A binder for this site on a transferase from Desulfosarcina ovata had to cover exposed aromatic and aliphatic side chains while accommodating the acids, histidines and arginines scattered among them. Burying nonpolar surface is generally favorable, but burying a charge without a partner is costly, and here both kinds of group shared a surface made mostly of loops.

Target sequence: MLSRYHPNGYVAPSVDITIPLPNLTLGRQVFIGDRCVLHSINKDDSRIVIGNQTHLYADVIIEVGENSTLTIDDETHIQPRCQLMAYMGSLTIGRRVEMAPNCAFYTYNHGFAPGQPVRQQPCYTKGGITIGNDVWLGVGVVVLDGVSIGDGAVIGAGSVVTRDIPKNAIASGVPARVTQLR

The starting design was a 69-residue minibinder with two helices joined by a loop: EEPMSPEEQEEFKQEFRDQANRHFEKRYAFAKENGGFGFGFSPEDMKRMHEDQMREMDESMNRYFRAQR

Predicted starting complex, target first:
Amino acid sequence: MLSRYHPNGYVAPSVDITIPLPNLTLGRQVFIGDRCVLHSINKDDSRIVIGNQTHLYADVIIEVGENSTLTIDDETHIQPRCQLMAYMGSLTIGRRVEMAPNCAFYTYNHGFAPGQPVRQQPCYTKGGITIGNDVWLGVGVVVLDGVSIGDGAVIGAGSVVTRDIPKNAIASGVPARVTQLR
Amino acid sequence: EEPMSPEEQEEFKQEFRDQANRHFEKRYAFAKENGGFGFGFSPEDMKRMHEDQMREMDESMNRYFRAQR
């Protein structure tokens, strides 16, 4: 497995890859650190695509399901313990993105109508998540389903992004609000 | 596939360090110019995290190289 991505790429021996290999694309010179998980929830056509020179640091978890695609473009750095979950809705992350540790992305929701336990209600998506190029996400940022973050945006640590963020905006808070333009 | 020599191992690791350093330098320059802005990333915090990550990256690859022997 590890040498399959030679020359110039690294996938740590402790990485757990359960997605079918034809559905996994790794670019040149990728770094996938210790204990990362590349997982397919369903045995379907879901895909994980990781661009050239992109780094997944330790304990990053990627899961895909329900024919979703998770794409991380070139030269993007995903810091430790980020959780990237694409189920029904796809997740697209642009070039040269920095995700600080402990960011989380979920492209799906459960229903919560009265009269039925939440866990028994069907999942749904608002269309997934798109992160533009050159975006910077601070520690512990959570991005909700249906959100687009424009190129060059900076999101302050601990923020919960519930609505679209314009390009070059600086936003923070729970929920995140634009506080400045770069 | 033959094990890398110590020199080849160092060149391999250096490539990943270079990629990480270039990426870090852009963000560090922005944070210094803007005083960190209180986004949970002081320039000092960023530097410490970067150094920790560089060390962890090297350690992972060194474990891999040792296991190939």
């Amino acid at each position: 497995m590890l040498s399959r991505y030679h020359p110039n790429g690294y996938v740590a021996p402790s990485v757990d890859i359960t997605i079918p290999l034809p559905n996994l694309t790794l670019g040149r010179q990728v770094f996938i650190g210790d204990r990362c998980v590349l997982h397919s929830i369903n045995k379907d056509d879901s895909r994980i695509v990781i661009g050239n020179q992109t780094h997944l640091y330790a304990d990053v978890i990627i899961e895909v399901g329900e024919n979703s695609t998770l794409t991380i473009d070139d030269e993007t750095h995903i810091q430790p313990r980020c959780q990237l979950m694409a189920y029904m809705g796809s997740l697209t992350i642009g070039r040269r993105v920095e995700m600080a540790p402990n960011c989380a992305f979920y492209t799906y929701n459960h229903g919560f109508a009265p009269g039925q336990p939440v866990r028994q209600q069907p999942c749904y998506t608002k269309g997934g998540i798109t992160i533009g190029n050159d975006v910077w996400l601070g520690v512990g940022v959570v991005v909700l389903d249906g959100v687009s973050i424009g190129d060059g945006a900076v999101i302050g640590a601990g923020s919960v992004v519930t609505r679209d963020i314009p390009k070059n905006a600086i936003a923070s808070g729970v929920p995140a609000r634009v506080t400045q333009l770069r | 596939e033959e094990p890398m020599s110590p020199e080849e191992q160092e060149e391999f690791k250096q490539e990943f360090r270079d990629q990480a350093n270039r990426h870090f330098e852009k963000r560090y320059a922005f944070a210094k110019e803007n005083g960190g802005f209180g986004f949970g990333f002081s320039p000092e915090d960023m530097k410490r995290m970067h150094e920790d990550q560089m060390r962890e990256m090297d350690e992972s690859m060194n474990r891999y190289f040792r296991a190939q022997r």

Every structure described here, and every gain, loss or tie, was computed rather than measured. Each candidate was made from and compared with the template, meaning the best design up to that point.

The first candidate carried R27Q+F41Y+R63M. Binder Arg27, in helix 1, had formed a salt bridge with target Glu98 and lain against Trp136; Phe41, in the loop, had touched target Val139; and Arg63, in helix 2, had paired with target Asp34. Predicted affinity fell. Gln27 still reached Trp136 and Tyr41 still met Val139, but both salt bridges were gone, a plausible cause that could not be separated from the added hydroxyl.

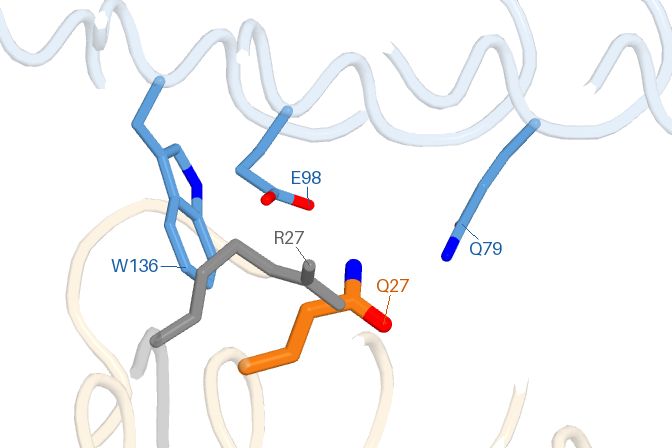
R27Q beside target Gln79, Glu98 and Trp136, with the old side chain gray, the new one orange and target residues blue. In every panel, a dashed line is a polar contact in that particular model; a bond that most other predictions lack is treated as absent in the text.

R66A shortened a helix 2 arginine that had no lasting contact with the target. Predicted affinity held about level. Alanine made no contact either, suggesting that the position contributed little to the interface.

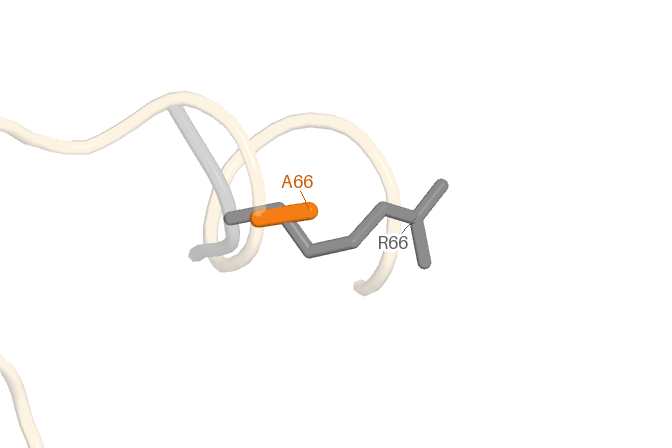
R66A, with no target residue near enough to draw.

E1D altered the binder's first residue, which had only grazed target Ser3. The candidate was a comparable predicted binder. Asp1 found no steady partner and binder Tyr64 lost touch with target Leu2, apparently at little cost.

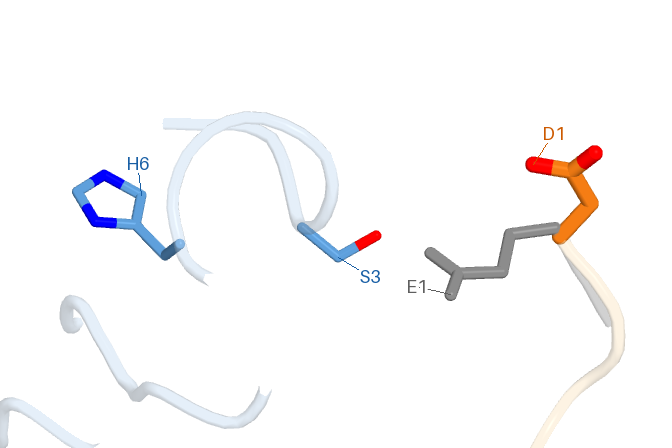
E1D with target Ser3 and His6.

F12W enlarged a helix 1 ring that had rested on target Asn8 and Tyr10. This was a poorer predicted binder. Tryptophan kept both partners and added Gly9, while binder Tyr64 again left target Leu2. Since that loss had been tolerated before, the contacts did not explain the decline.

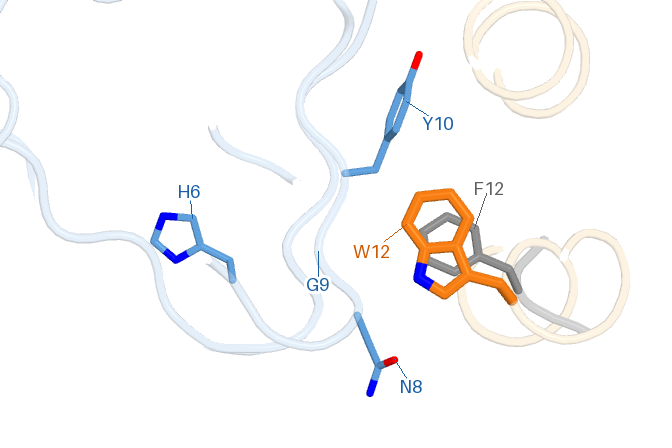
F12W with target His6, Asn8, Gly9 and Tyr10.

In helix 2, S60M replaced a serine that had hydrogen-bonded to target Tyr10 and Asp34. Predicted affinity fell sharply. Methionine touched target Tyr10, Phe31, Gly33 and Asp34 but made none of the hydrogen bonds, and binder Phe12 and Met49 lost target Asn8 and Pro101, respectively. A long nonpolar chain probably crowded a spot suited to a small hydroxyl.

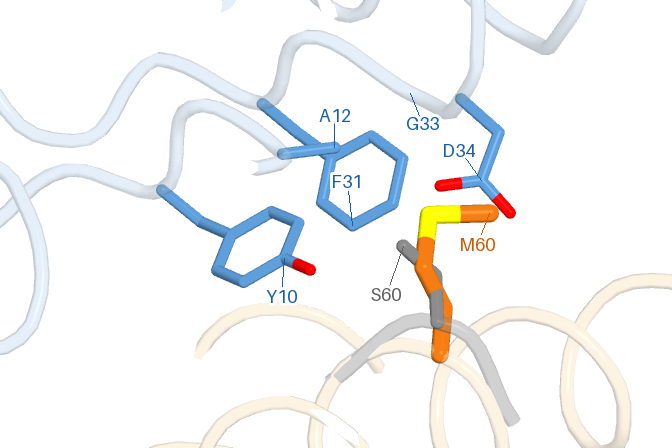
S60M among target Tyr10, Phe31, Gly33 and Asp34.

E1Q+A20Y+R27G changed the loosely placed Glu1, a helix 1 alanine that had brushed target His55, Tyr57 and His77, and the arginine lying on target Glu98 and Trp136. The result was a much poorer predicted binder. Gln1 skimmed target Arg4 and Tyr20 met Tyr57, while Gly27 lost the salt bridge and hardly reached Trp136. Glycine may have uncovered that patch and loosened the helix, though the bulk of Tyr20 could also have mattered.

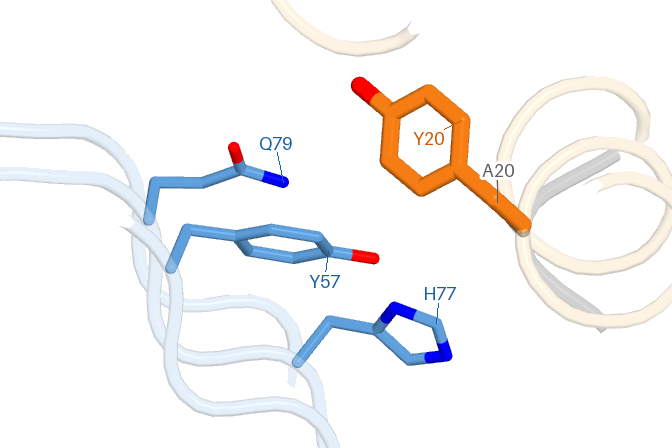
A20Y with target Tyr57, His77 and Gln79.

F16I exchanged a helix 1 ring surrounded by target Gly9, Tyr10, Gln29, Val30, Phe31 and His55. Predicted affinity fell steeply. Isoleucine retained only Phe31, and binder Met46 came away from target Trp136. The shorter, branched side chain seemingly could not fill the space that the flat ring had spanned.

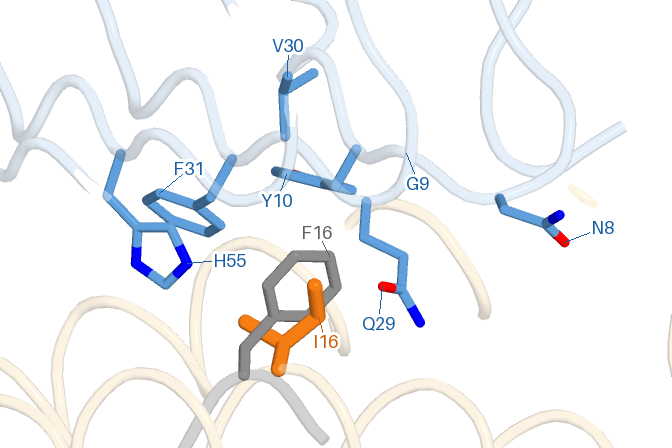
F16I amid target Gly9, Tyr10, Gln29, Val30, Phe31 and His55.

A turn farther along, Q19S shortened a glutamine that had touched target Gln53 and hydrogen-bonded to His55. Predicted affinity was essentially unchanged. Serine bonded to target His77 instead, and the binder's loop residues Phe37 and Phe39 picked up target Ile170 and Trp136, respectively, perhaps offsetting what was lost.

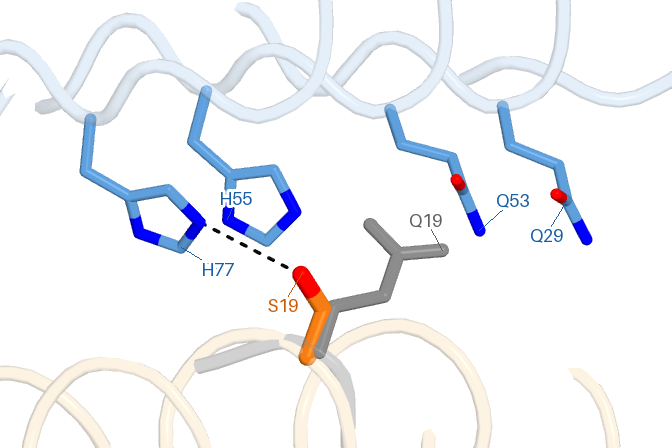
Q19S with target Gln29, Gln53, His55 and His77.

M57T replaced a helix 2 methionine that had leaned on target Phe31. The candidate was a far poorer predicted binder. It could not be placed reliably on the target, so its contacts were unknown. Threonine, being short, polar and less comfortable in helices, may have undermined the nonpolar packing.

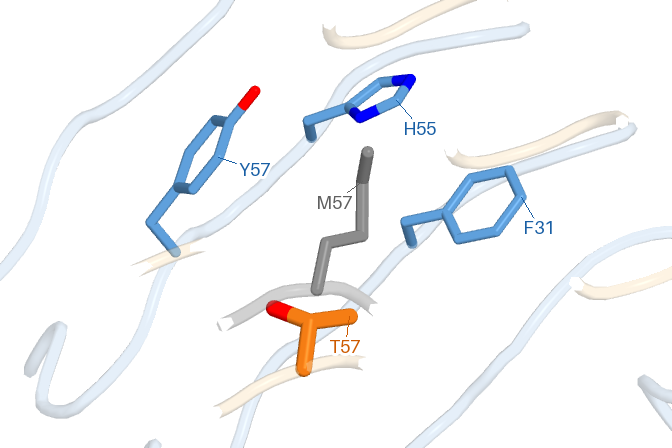
M57T with target Phe31, His55 and Tyr57.

F12S+F41D+M57F changed binder residues that had covered target Asn8 and Tyr10 (Phe12), Val139 (Phe41) and Phe31 (Met57). Predicted affinity fell a long way, again without a dependable binding arrangement. Trading two rings for small polar groups was a likely burden, but no single change could be blamed. The starting design remained the template.

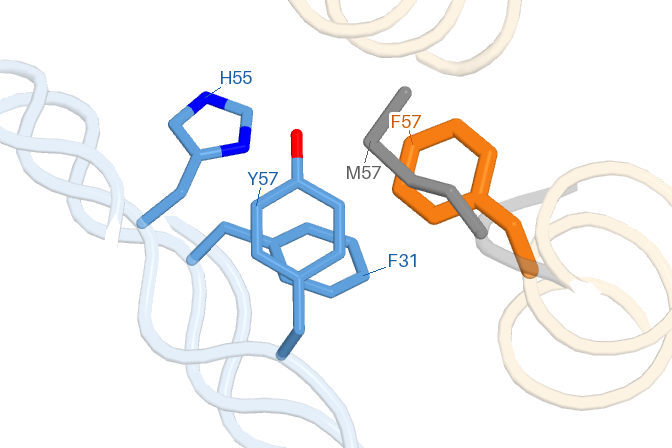
M57F with target Phe31, His55 and Tyr57.

R27W put an indole in place of the arginine that had paired with target Glu98 and lain against Trp136. Predicted affinity rose, and this candidate became the template. Trp27 gave up the salt bridge but spread over target Glu98, Asp134, Val135 and Trp136. Binder Lys26 gained a salt bridge to Asp134, although it also neared the like charge of target Arg96. Broad aromatic packing, with the new ion pair, appeared to outweigh the old one.

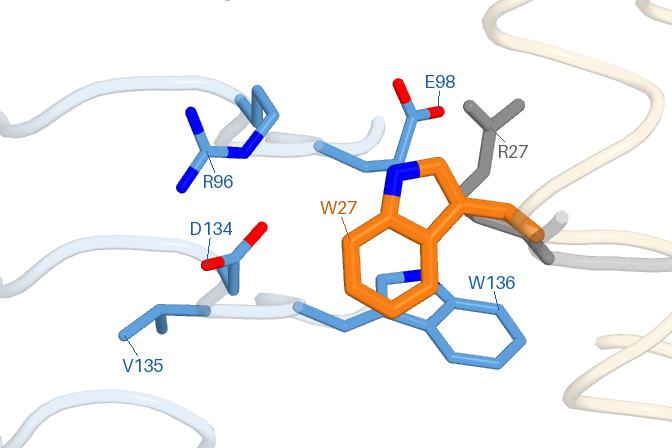
R27W with target Arg96, Glu98, Asp134, Val135 and Trp136.

W27F+F30T+Q53R altered that tryptophan, a helix 1 phenylalanine lying on target Trp136, Val154 and Arg182, and the binder's Gln53 in helix 2, which had touched target Tyr57 and hydrogen-bonded to Gln79. This was a better predicted binder and took over as the template. Phe27 kept Glu98 and Trp136, Thr30 kept Trp136, and Arg53 stretched along target Tyr57, Gln79 and Pro80. Binder His23 also gained a hydrogen bond to the backbone of target Glu75. That bond and the arginine's reach may have helped, but none of the changes was tested alone.

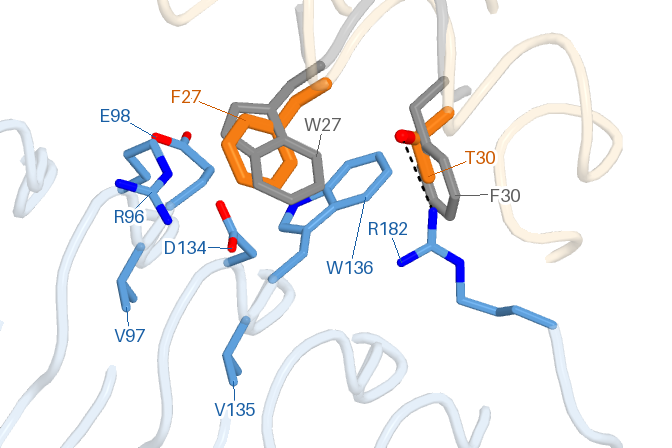
W27F+F30T with target Glu98, Asp134, Trp136 and Arg182.

K26R swapped the helix 1 lysine that had paired with target Asp134 close to Arg96. Predicted affinity stayed much the same, and the template kept its lysine. Arg26 lost the salt bridge and settled against Arg96, hinting that this ion pair was not essential.

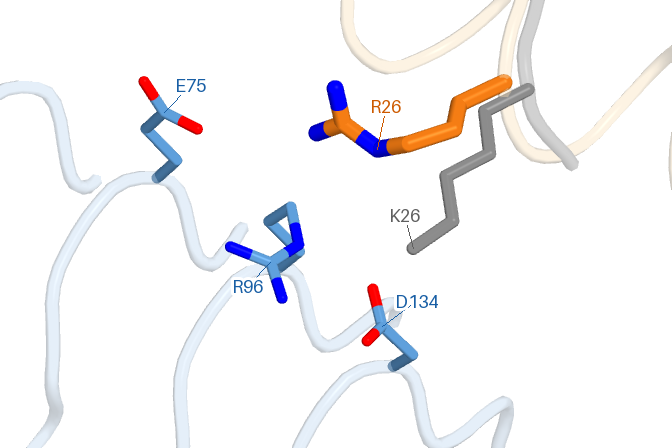
K26R with target Glu75, Arg96 and Asp134.

In the binder's loop, F39V removed a ring that had rested on target Ser172. The candidate was a similar predicted binder and was not carried forward. Valine met target Gly156 and formed a backbone-to-backbone hydrogen bond with Ala157. Binder Lys26 and Phe41 gained target Arg96 and Gly138, respectively, while Thr30 left target Trp136. The loop seemed able to settle in more than one way.

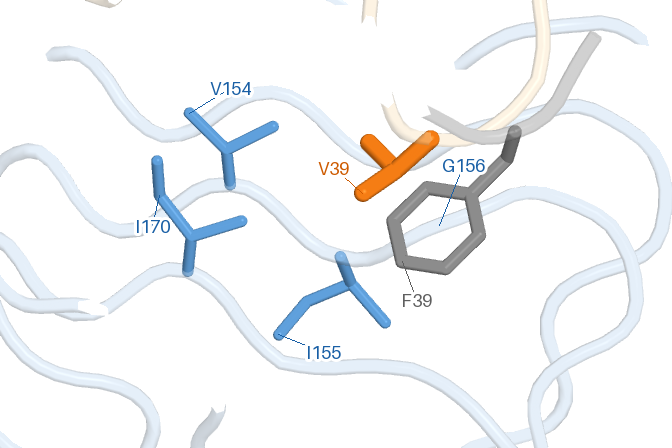
F39V near target Val154, Ile155, Gly156 and Ile170, with the old binder laid onto the new pose.

H23S+F27T+R63L involved both helices. Binder His23 had touched target His77 and hydrogen-bonded to Glu75 and Glu98, Phe27 had covered target Glu98 and Trp136, and Arg63 had paired with target Asp34. Predicted affinity fell. Ser23 kept His77 and the Glu98 bond but lost Glu75, Thr27 reached only Trp136, and Leu63 had no steady partner. These losses together probably outweighed a new contact between binder Asn34 and target Ile170.

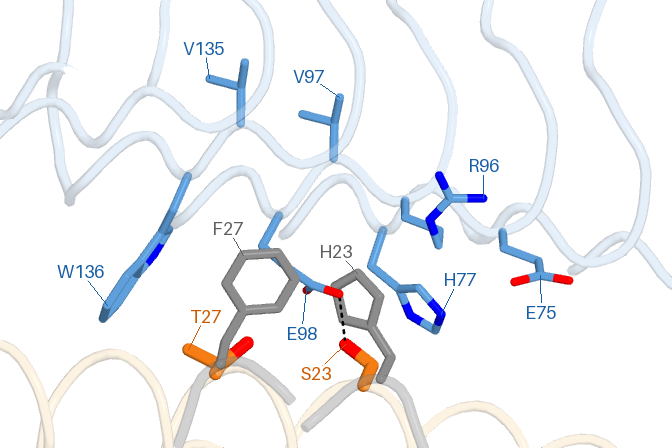
H23S+F27T with target Glu75, His77, Glu98 and Trp136.

K26E+R53Q+N62D changed the lysine paired with target Asp134, the arginine along target Tyr57, Gln79 and Pro80, and a helix 2 asparagine with no steady target contact. It made a poorer predicted binder. Neither new acid engaged the target, and binder Gln53 kept only Tyr57 and Pro80. Binder His23 lost its bond to target Glu75, and Phe37 slipped from target Val154. Each change made the binder more negative, which may have suited this acid-bearing surface badly.

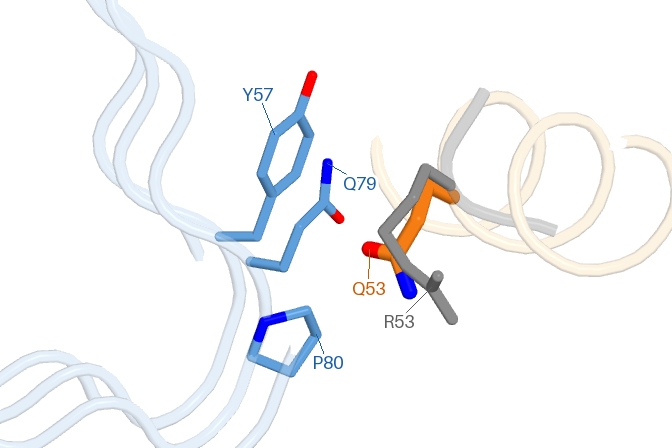
R53Q with target Tyr57, Gln79 and Pro80.

F27E put an acid where the ring had covered target Glu98 and Trp136. Predicted affinity fell. Glutamate still touched both but brought its charge close to that of Glu98, so repulsion and the loss of the ring were likely causes. Elsewhere, binder Arg53 gained a hydrogen bond to target Gln79, and Phe37 lost target Ile170.

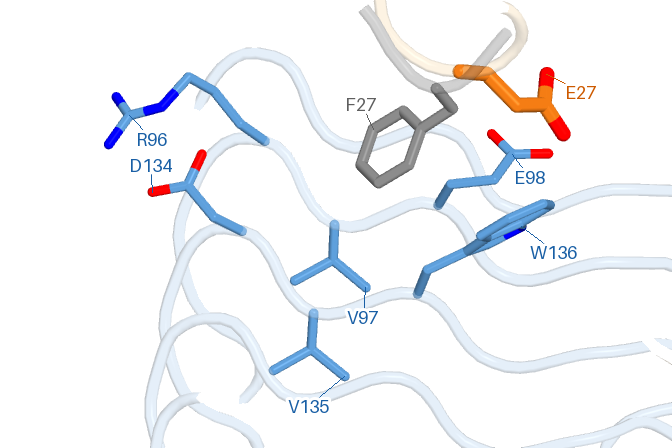
F27E with target Arg96, Glu98, Asp134 and Trp136.

The best design overall was the template produced by R27W and then W27F+F30T+Q53R. It differed from the start by R27F+F30T+Q53R and was a far better predicted binder, with a confidently modelled interface.

Final sequence: EEPMSPEEQEEFKQEFRDQANRHFEKFYATAKENGGFGFGFSPEDMKRMHEDRMREMDESMNRYFRAQR

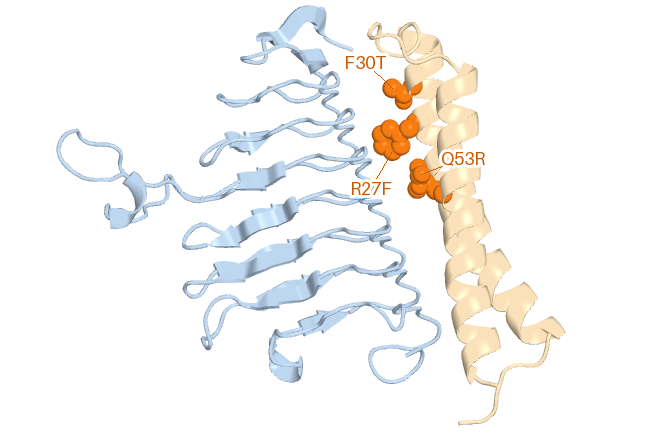
The whole final complex, with the target pale blue, the binder pale orange and the side chains that differ from the start as orange spheres.

Taken together, the predictions favored a binder anchored on two aromatic regions of the target. Around target Tyr10 and Phe31, they preferred phenylalanine at binder positions 12 and 16, methionine at 57 and a small hydrogen-bonding serine at 60, with Met61 and Tyr64 adding packing that was never varied. Beside target Glu98 and Trp136, they favored an aromatic ring at binder position 27. Binder His23, Thr30, Arg53 and Arg63 belonged to the preferred combination, though their separate contributions were unresolved, while positions 1, 19, 26, 39 and 66 each tolerated the single change tried. The predictions argued against a larger ring at 12, short branched residues at 16 or 57, a long nonpolar chain at 60, and added negative charge, most clearly at 27, facing target Glu98.